# Shaping a minibinder for a bacterial HTH cro/C1-type domain-containing protein

The target is a bacterial HTH cro/C1-type domain-containing protein: MKKVKQKMIPNSLRKCRRARGLTQKEVAHILGLNTTGLISRWENGVCFPNPLTIIKLAILYRTMADGLFIDLRRSLKDEIHKAEKKLLRKKANYQND

The starting minibinder is: SQEEIIALLRELTRLVRESDSKFIAQLVAWEAEGIQIKYGKKFDPEVQAAFDEVLNAVDKELQ

Backbone model:
């Protein structure tokens, strides 16, 4: 995230909230927020909720935290898998020599 | 105090603007989230305006 220009964070927050029939105001109330500005920003992918807040939202929306960010998880999986393969190839080469 | 909260919020705005860093902007958004949870029900209009300015600075940096 540092130095990387980010268009929008992919997420399912709005979908999951609407599936529970909750307004942004109701979610703000439950989270202890006095306005909906942060929720709107999270749903629009401007920024992330605090990690603790992600867990709270998952609980409130009756899903797992990964369910709130499915498309992001898929995109990061490819990055991590590639890096892991590179590491494992380096370890295999060192051990053979 | 409300004055201390305003000073903190203004410093967060300055940090985001001067850092020119998306990572810093995200950290400031998390700090603002915590401030709102702890003190948001006590915000007077001046504190609320300072809080909104933090979020505006974060928006500008992240978009």
């Amino acid at each position: 995230m540092k130095k990387v220009k980010q268009k929008m964070i992919p997420n399912s927050l709005r979908k999951c909230r609407r599936a529970r029939g909750l307004t942004q105001k109701e979610v703000a109330h439950i989270l202890g927020l006095n306005t909906t500005g942060l929720i709107s920003r999270w749903e629009n992918g401007v920024c992330f909720p605090n990690p603790l807040t992600i867990i709270k939202l998952a609980i409130l929306y009756r899903t797992m935290a990964d369910g709130l960010f499915i498309d992001l998880r898929r995109s990061l999986k490819d990055e991590i898998h590639k890096a892991e393969k590179k590491l494992l190839r380096k370890k295999a080469n060192y051990q053979n020599d | 105090s409300q004055e201390e909260i305003i000073a903190l919020l203004r410093e967060l705005t300055r940090l985001v603007r001067e850092s020119d860093s998306k990572f810093i902007a995200q950290l400031v958004a998390w700090e603002a989230e915590g401030i709102q949870i702890k003190y948001g029900k006590k915000f007077d209009p001046e504190v609320q305006a300072a809080f909104d300015e933090v979020l505006n600075a974060v928006d500008k940096e992240l978009q």

Every structure and binding effect described here is computed, not measured.

## The central tryptophan and the binder's tail

The first candidate combines W30I and L62Q. The binder's W30, on helix 2, rests against target P49, N50 and P51 and hydrogen-bonds to the backbone of F48 and P49. Its L62, on helix 3, contacts target V46 and C47. Predicted affinity decreases, and the model cannot place the binder reliably. Isoleucine lacks tryptophan's broad ring and side-chain hydrogen-bond donor, a plausible cause, though either mutation could contribute.

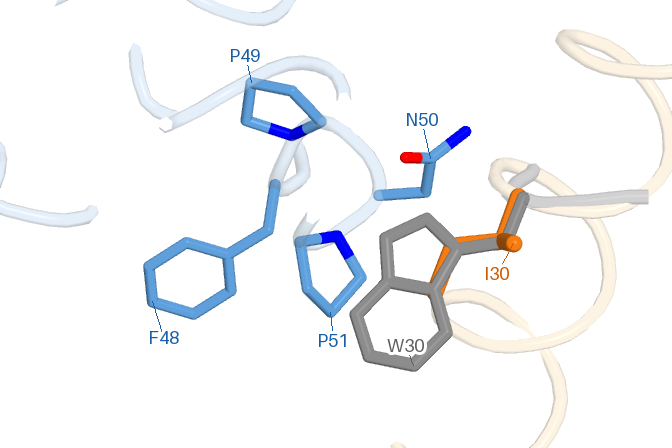
W30I beside target F48, P49, N50 and P51, with the old side chain gray, the new one orange and target residues blue. Each close-up shows one of several predicted models, with close polar atoms joined by dashes; some don't hold up in repeat predictions, and the text doesn't count them.

Next, the starting design receives F23L on helix 2 and Q63I at its tail. Neither original residue has a steady target contact. The result is a large predicted gain, and both mutations enter the running best. I63 now lies against target V46, while L23 still has no steady partner. The added hydrophobic contact may help, but so might an effect of L23 within the binder.

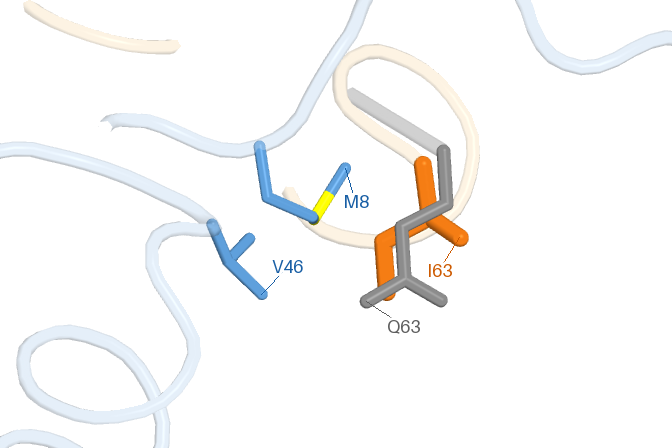
Q63I with target M8 and V46.

## Around target N34, R41 and K56

Q48S and L55W both alter binder helix 3, where Q48 hydrogen-bonds to target N34 and L55 nestles against target L38 and R41. This candidate is a much poorer predicted binder, with no dependable pose. Serine may be too short to reach N34, and tryptophan too bulky for the leucine's space.

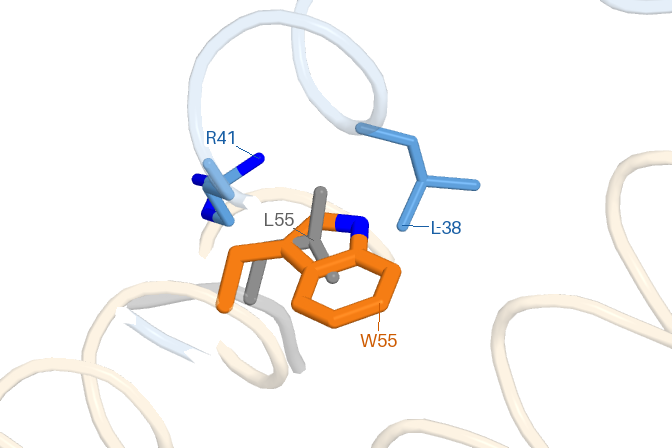
L55W with target L38 and R41.

G40Q replaces a helix 2 glycine whose backbone hydrogen-bonds to target N34, while D59E lengthens the helix 3 acid that forms a salt bridge with target R41. Predicted affinity decreases sharply, and the binder's placement becomes uncertain. Glutamate keeps the charge, so the trouble may be its extra reach, or crowding from a new side chain near N34.

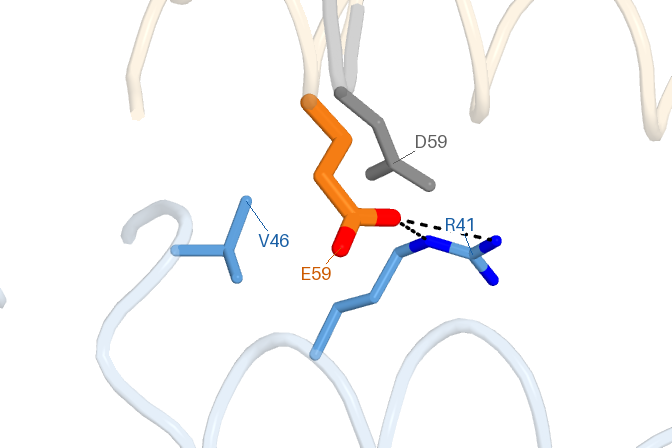
D59E with target R41 and V46.

The next candidate pairs I37E on helix 2 with V47A on helix 3. The binder's I37 touches target L33, and V47 has no regular target partner. The pair is predicted to strengthen binding and is carried forward. E37 trades the hydrophobic contact for a salt bridge with target K56. Binder E33 also gains a hydrogen bond to target N50, and binder F51 settles against target L38. Charge pairing is a likely contributor, although it cannot be separated from V47A.

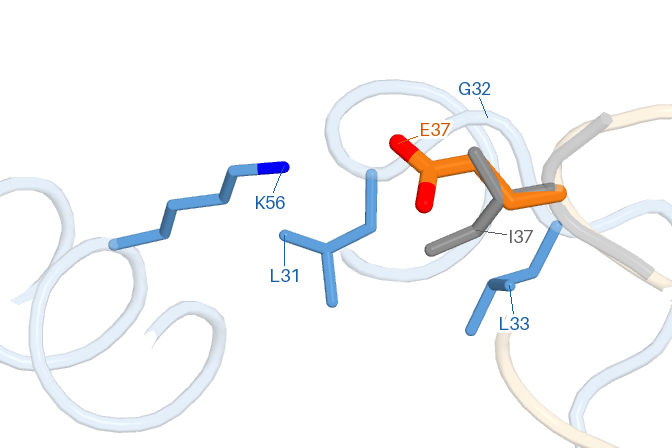
I37E with target L31, G32, L33 and K56.

K41R changes a helix 2 lysine that grazes target N34, and D59N changes the aspartate paired with target R41. A large predicted loss follows, without a trustworthy model of the complex. Asparagine is about the size of aspartate but neutral, so losing the salt bridge is a reasonable suspect.

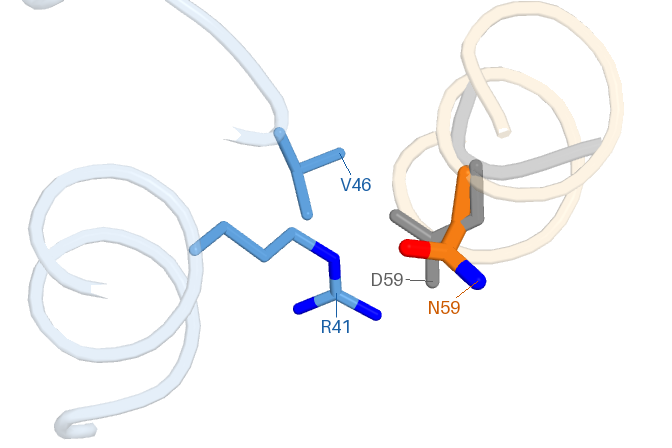
D59N with target R41 and V46.

## Along binder helices 2 and 3

Q26Y and E37G come together on helix 2. The binder's Q26 lies against target C47 and F48 and hydrogen-bonds to the F48 backbone, while E37 pairs with target K56. These mutations are predicted to weaken binding greatly, and no clear pose emerges. Tyrosine may not reproduce the glutamine's hydrogen bond, and glycine both removes the charge and tends to loosen helices.

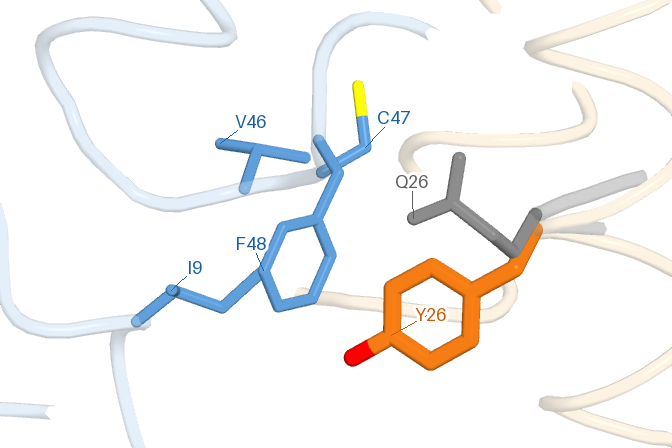
Q26Y with target I9, V46, C47 and F48.

On helix 3, L55K replaces the leucine against target L38 and R41, and N56Y replaces a neighbor that only brushes R41. The candidate is a far poorer predicted binder, and its contacts cannot be read reliably. Lysine would put a positive charge beside the target's arginine, probably a poor substitute for hydrophobic packing.

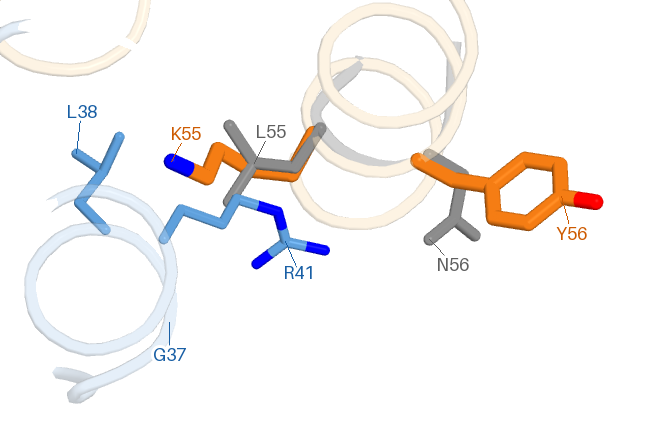
L55K and N56Y, laid onto the earlier design's pose, with target G37, L38 and R41.

Another candidate carries E33H, E37V, L55V and I63K. The binder's E33 sits among target L38, W42, N50 and T53, hydrogen-bonding to the last two. Binder E37 pairs with target K56, L55 meets target L38 and R41, and I63 touches target V46. The predicted loss is large, leaving no convincing pose. Removing both acids probably disrupts helix 2's polar contacts, but the blame cannot be divided among four mutations.

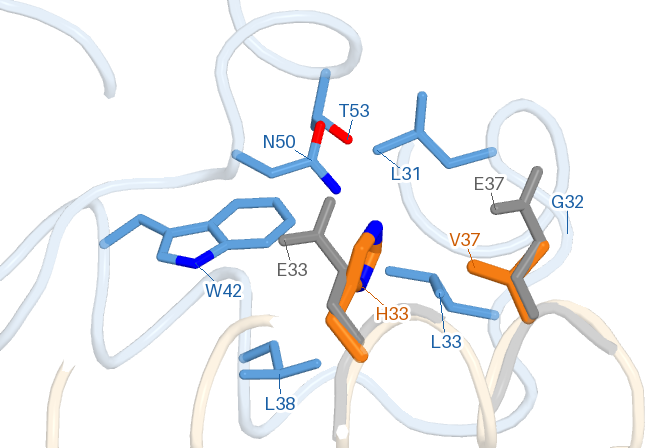
E33H and E37V, laid onto the earlier design's pose, with target residues including L33, L38, W42, N50 and T53.

Q48N shortens the binder amide that hydrogen-bonds to target N34, and L55Y puts a ring where leucine meets target L38 and R41. Predicted affinity decreases steeply, and the binding arrangement is unresolved. As with Q48S and L55W, shorter reach at one site and extra bulk at the other could each be responsible.

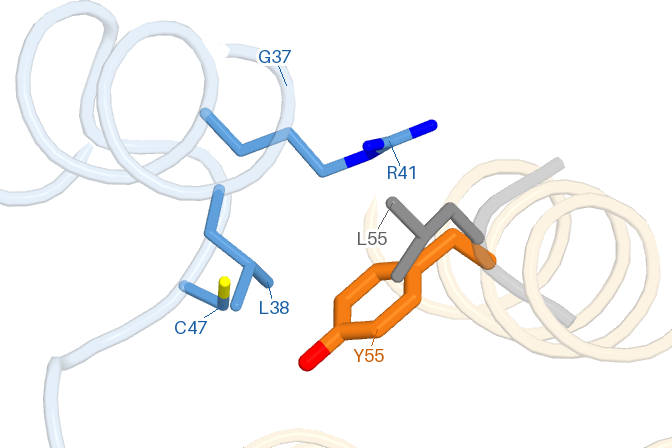
L55Y with target G37, L38, R41 and C47.

K22Y, Q26I, E37Q and L55N span both helices. Beforehand, binder K22 contacts target Q6, Q26 meets target C47 and F48, E37 pairs with target K56, and L55 rests on target L38 and R41. The combination is predicted to weaken binding severely, and the model finds no secure placement. Isoleucine's side chain cannot hydrogen-bond, glutamine cannot form a salt bridge, and asparagine offers little hydrophobic surface, so several costs may add up.

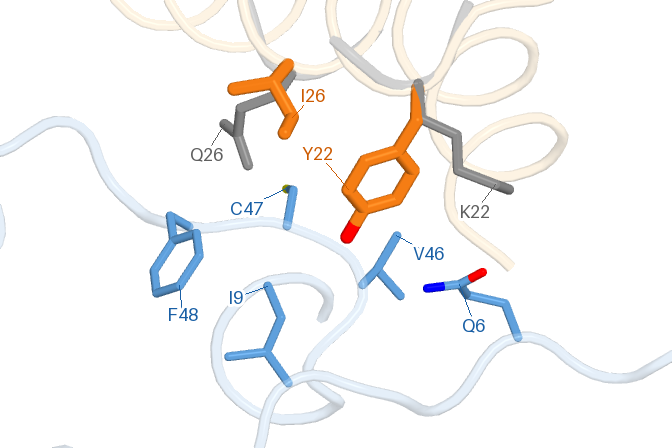
Q26I and K22Y, laid onto the earlier design's pose, with target Q6, I9, V46, C47 and F48.

## The edges of the interface

L62Q and I63Y change the binder's last two residues, which both touch target V46, with L62 also reaching target C47. Predicted affinity is about unchanged, and the running best stays. Neither new residue holds a steady contact, while binder L55 picks up target G37. The tail's contacts therefore look dispensable here. That points toward W30I in the first candidate's loss, and cautions against crediting I63's contact alone for the earlier gain.

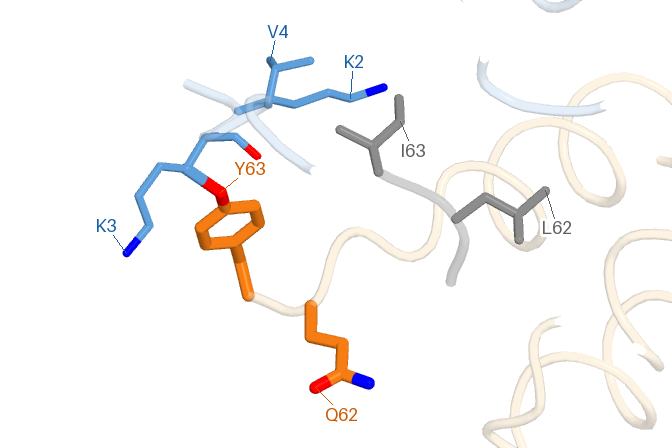
I63Y and L62Q, with the old binder laid onto the new pose, beside target K2, K3 and V4.

K22E reverses the charge of the helix 2 residue against target Q6, and F51L shrinks the helix 3 residue against target L38. The outcome is a predicted loss. E22 now only skims Q6, and L51 makes just a glancing contact with target N34. Binder E33 loses its packing against target T53, and binder Q36 exchanges its hydrogen bonds to target N34 and T35 for one to the N34 backbone. These scattered changes suggest that the binder sits a little differently.

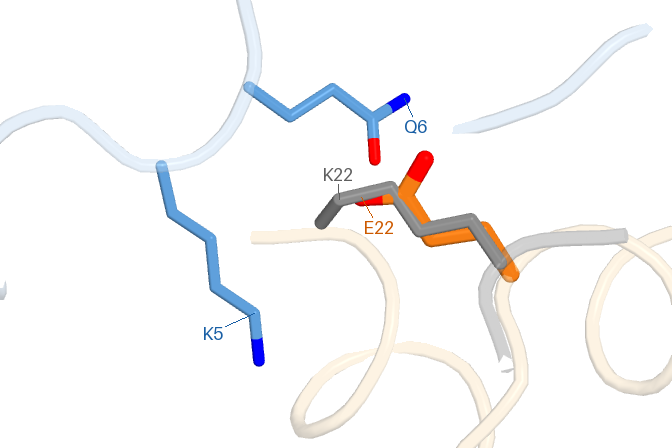
K22E with target K5 and Q6.

## Facing the target's loops

W30T replaces the binder tryptophan lying along target F48 to P51, and K60W replaces a helix 3 lysine in faint contact with target K3. This is a much poorer predicted binder, with no well-defined pose. Threonine, like isoleucine, probably cannot cover the proline-containing stretch as a broad ring does, though K60W may carry its own cost.

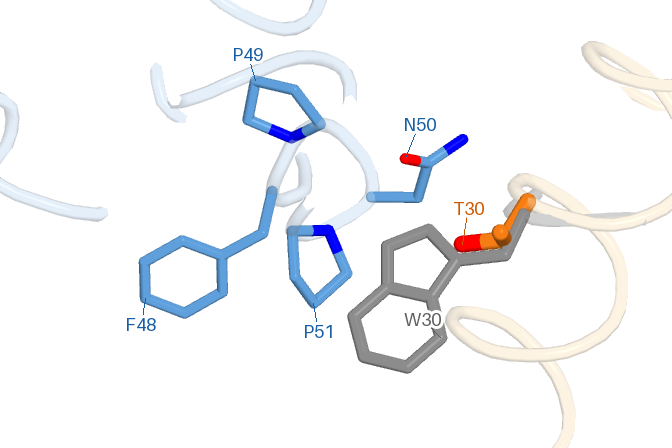
W30T, laid onto the earlier design's pose, with target F48, P49, N50 and P51.

K60W appears again, now with A29G on helix 2. The binder's A29 lightly touches target L38 and C47, as K60 does target K3. The pair brings a large predicted loss and an uncertain pose. Such marginal contacts do not explain it. Glycine may destabilize the helix, or tryptophan may crowd the target, but neither is tested alone.

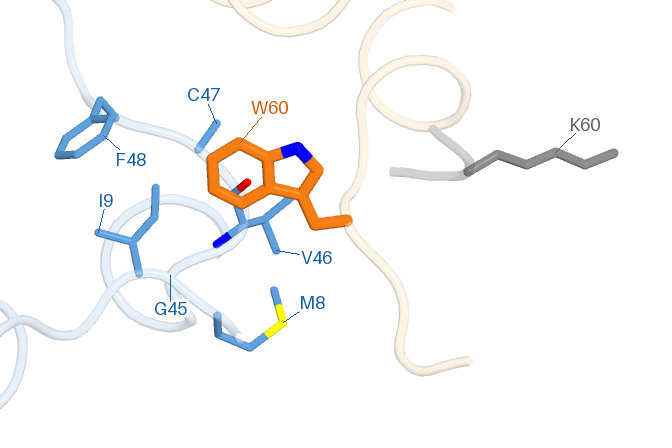
K60W, laid onto the earlier design's pose, with target M8, I9 and G45 through F48.

The next candidate combines Q36W, K41F, Q48R and L55V. On helix 2, binder Q36 lies against target L33 and N34 and hydrogen-bonds to N34 and T35. Binder K41 grazes N34, Q48 hydrogen-bonds to it, and L55 contacts target L38 and R41. Predicted affinity decreases greatly, with no reliable complex to inspect. Three larger side chains may overcrowd this polar loop, and valine may fall short of the leucine's partners.

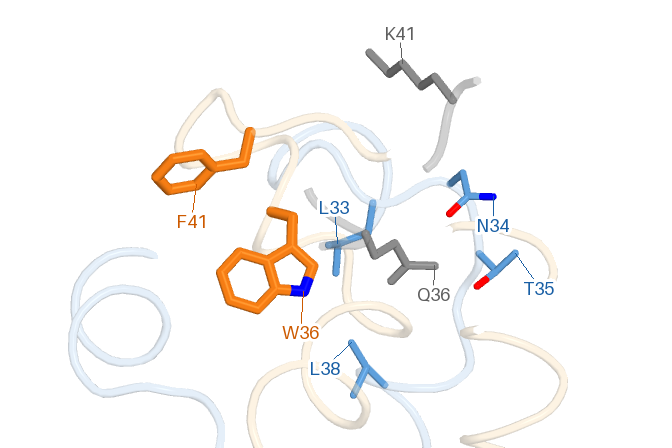
Q36W and K41F, laid onto the earlier design's pose, with target L33, N34, T35 and L38.

## Behind the binding face

E11R on helix 1, D20G in the following loop, I24V on helix 2 and V58I on helix 3 all change binder residues without steady target contacts. The candidate is a better predicted binder and becomes the running best. The new residues also lack steady contacts, although binder L55 gains one with target G37. Direct contacts say little about why; subtle changes in internal packing or loop shape may present the helices better.

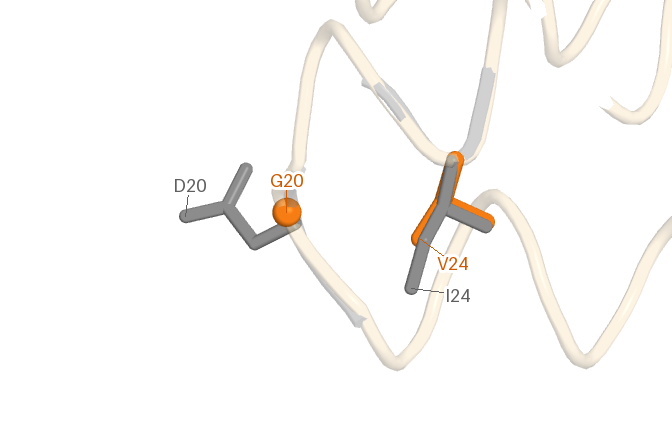
D20G and I24V, with no target residue close enough to be drawn.

## The whole interface

The overall best carries E11R, D20G, F23L, I24V, I37E, V47A, V58I and Q63I. It is a far better predicted binder than the start, and its interface is modelled with confidence.

Its sequence is: SQEEIIALLRRLTRLVRESGSKLVAQLVAWEAEGIQEKYGKKFDPEAQAAFDEVLNAIDKELI

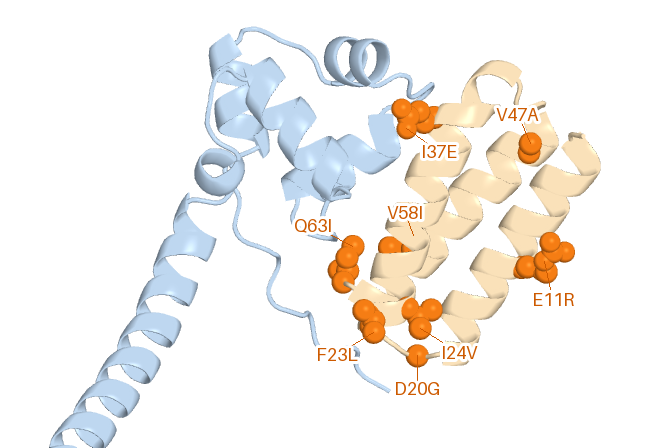
The final complex, with the target pale blue, the binder pale orange and side chains that differ from the start as orange spheres.

On binder helix 2, the predictions favor tryptophan at 30 against target P49 to P51, and glutamine at 26 to hydrogen-bond to the target's F48 backbone. They favor glutamate at 33 for target N50 and T53, and at 37 for target K56. Around target N34, the preferred arrangement is glutamines at binder positions 36 and 48, with glycine at 40.

On helix 3, they favor phenylalanine at 51 against target L38, a medium-sized hydrophobic leucine at 55 against target G37, L38 and R41, and a short acid, aspartate, at 59 to pair with R41. At the edges, the best design keeps lysine at 22 beside target Q6, while its hydrophobic tail appears more negotiable.

Because mutations always come in groups, these preferences are inferences. The predictions argue against shrinking the binder's W30, stripping its interface acids, changing the size or polarity of L55, adding bulk near target N34 or at binder position 60, and introducing new glycines into helix 2. They leave room for adjustment behind the binding face, with the central contacts kept intact.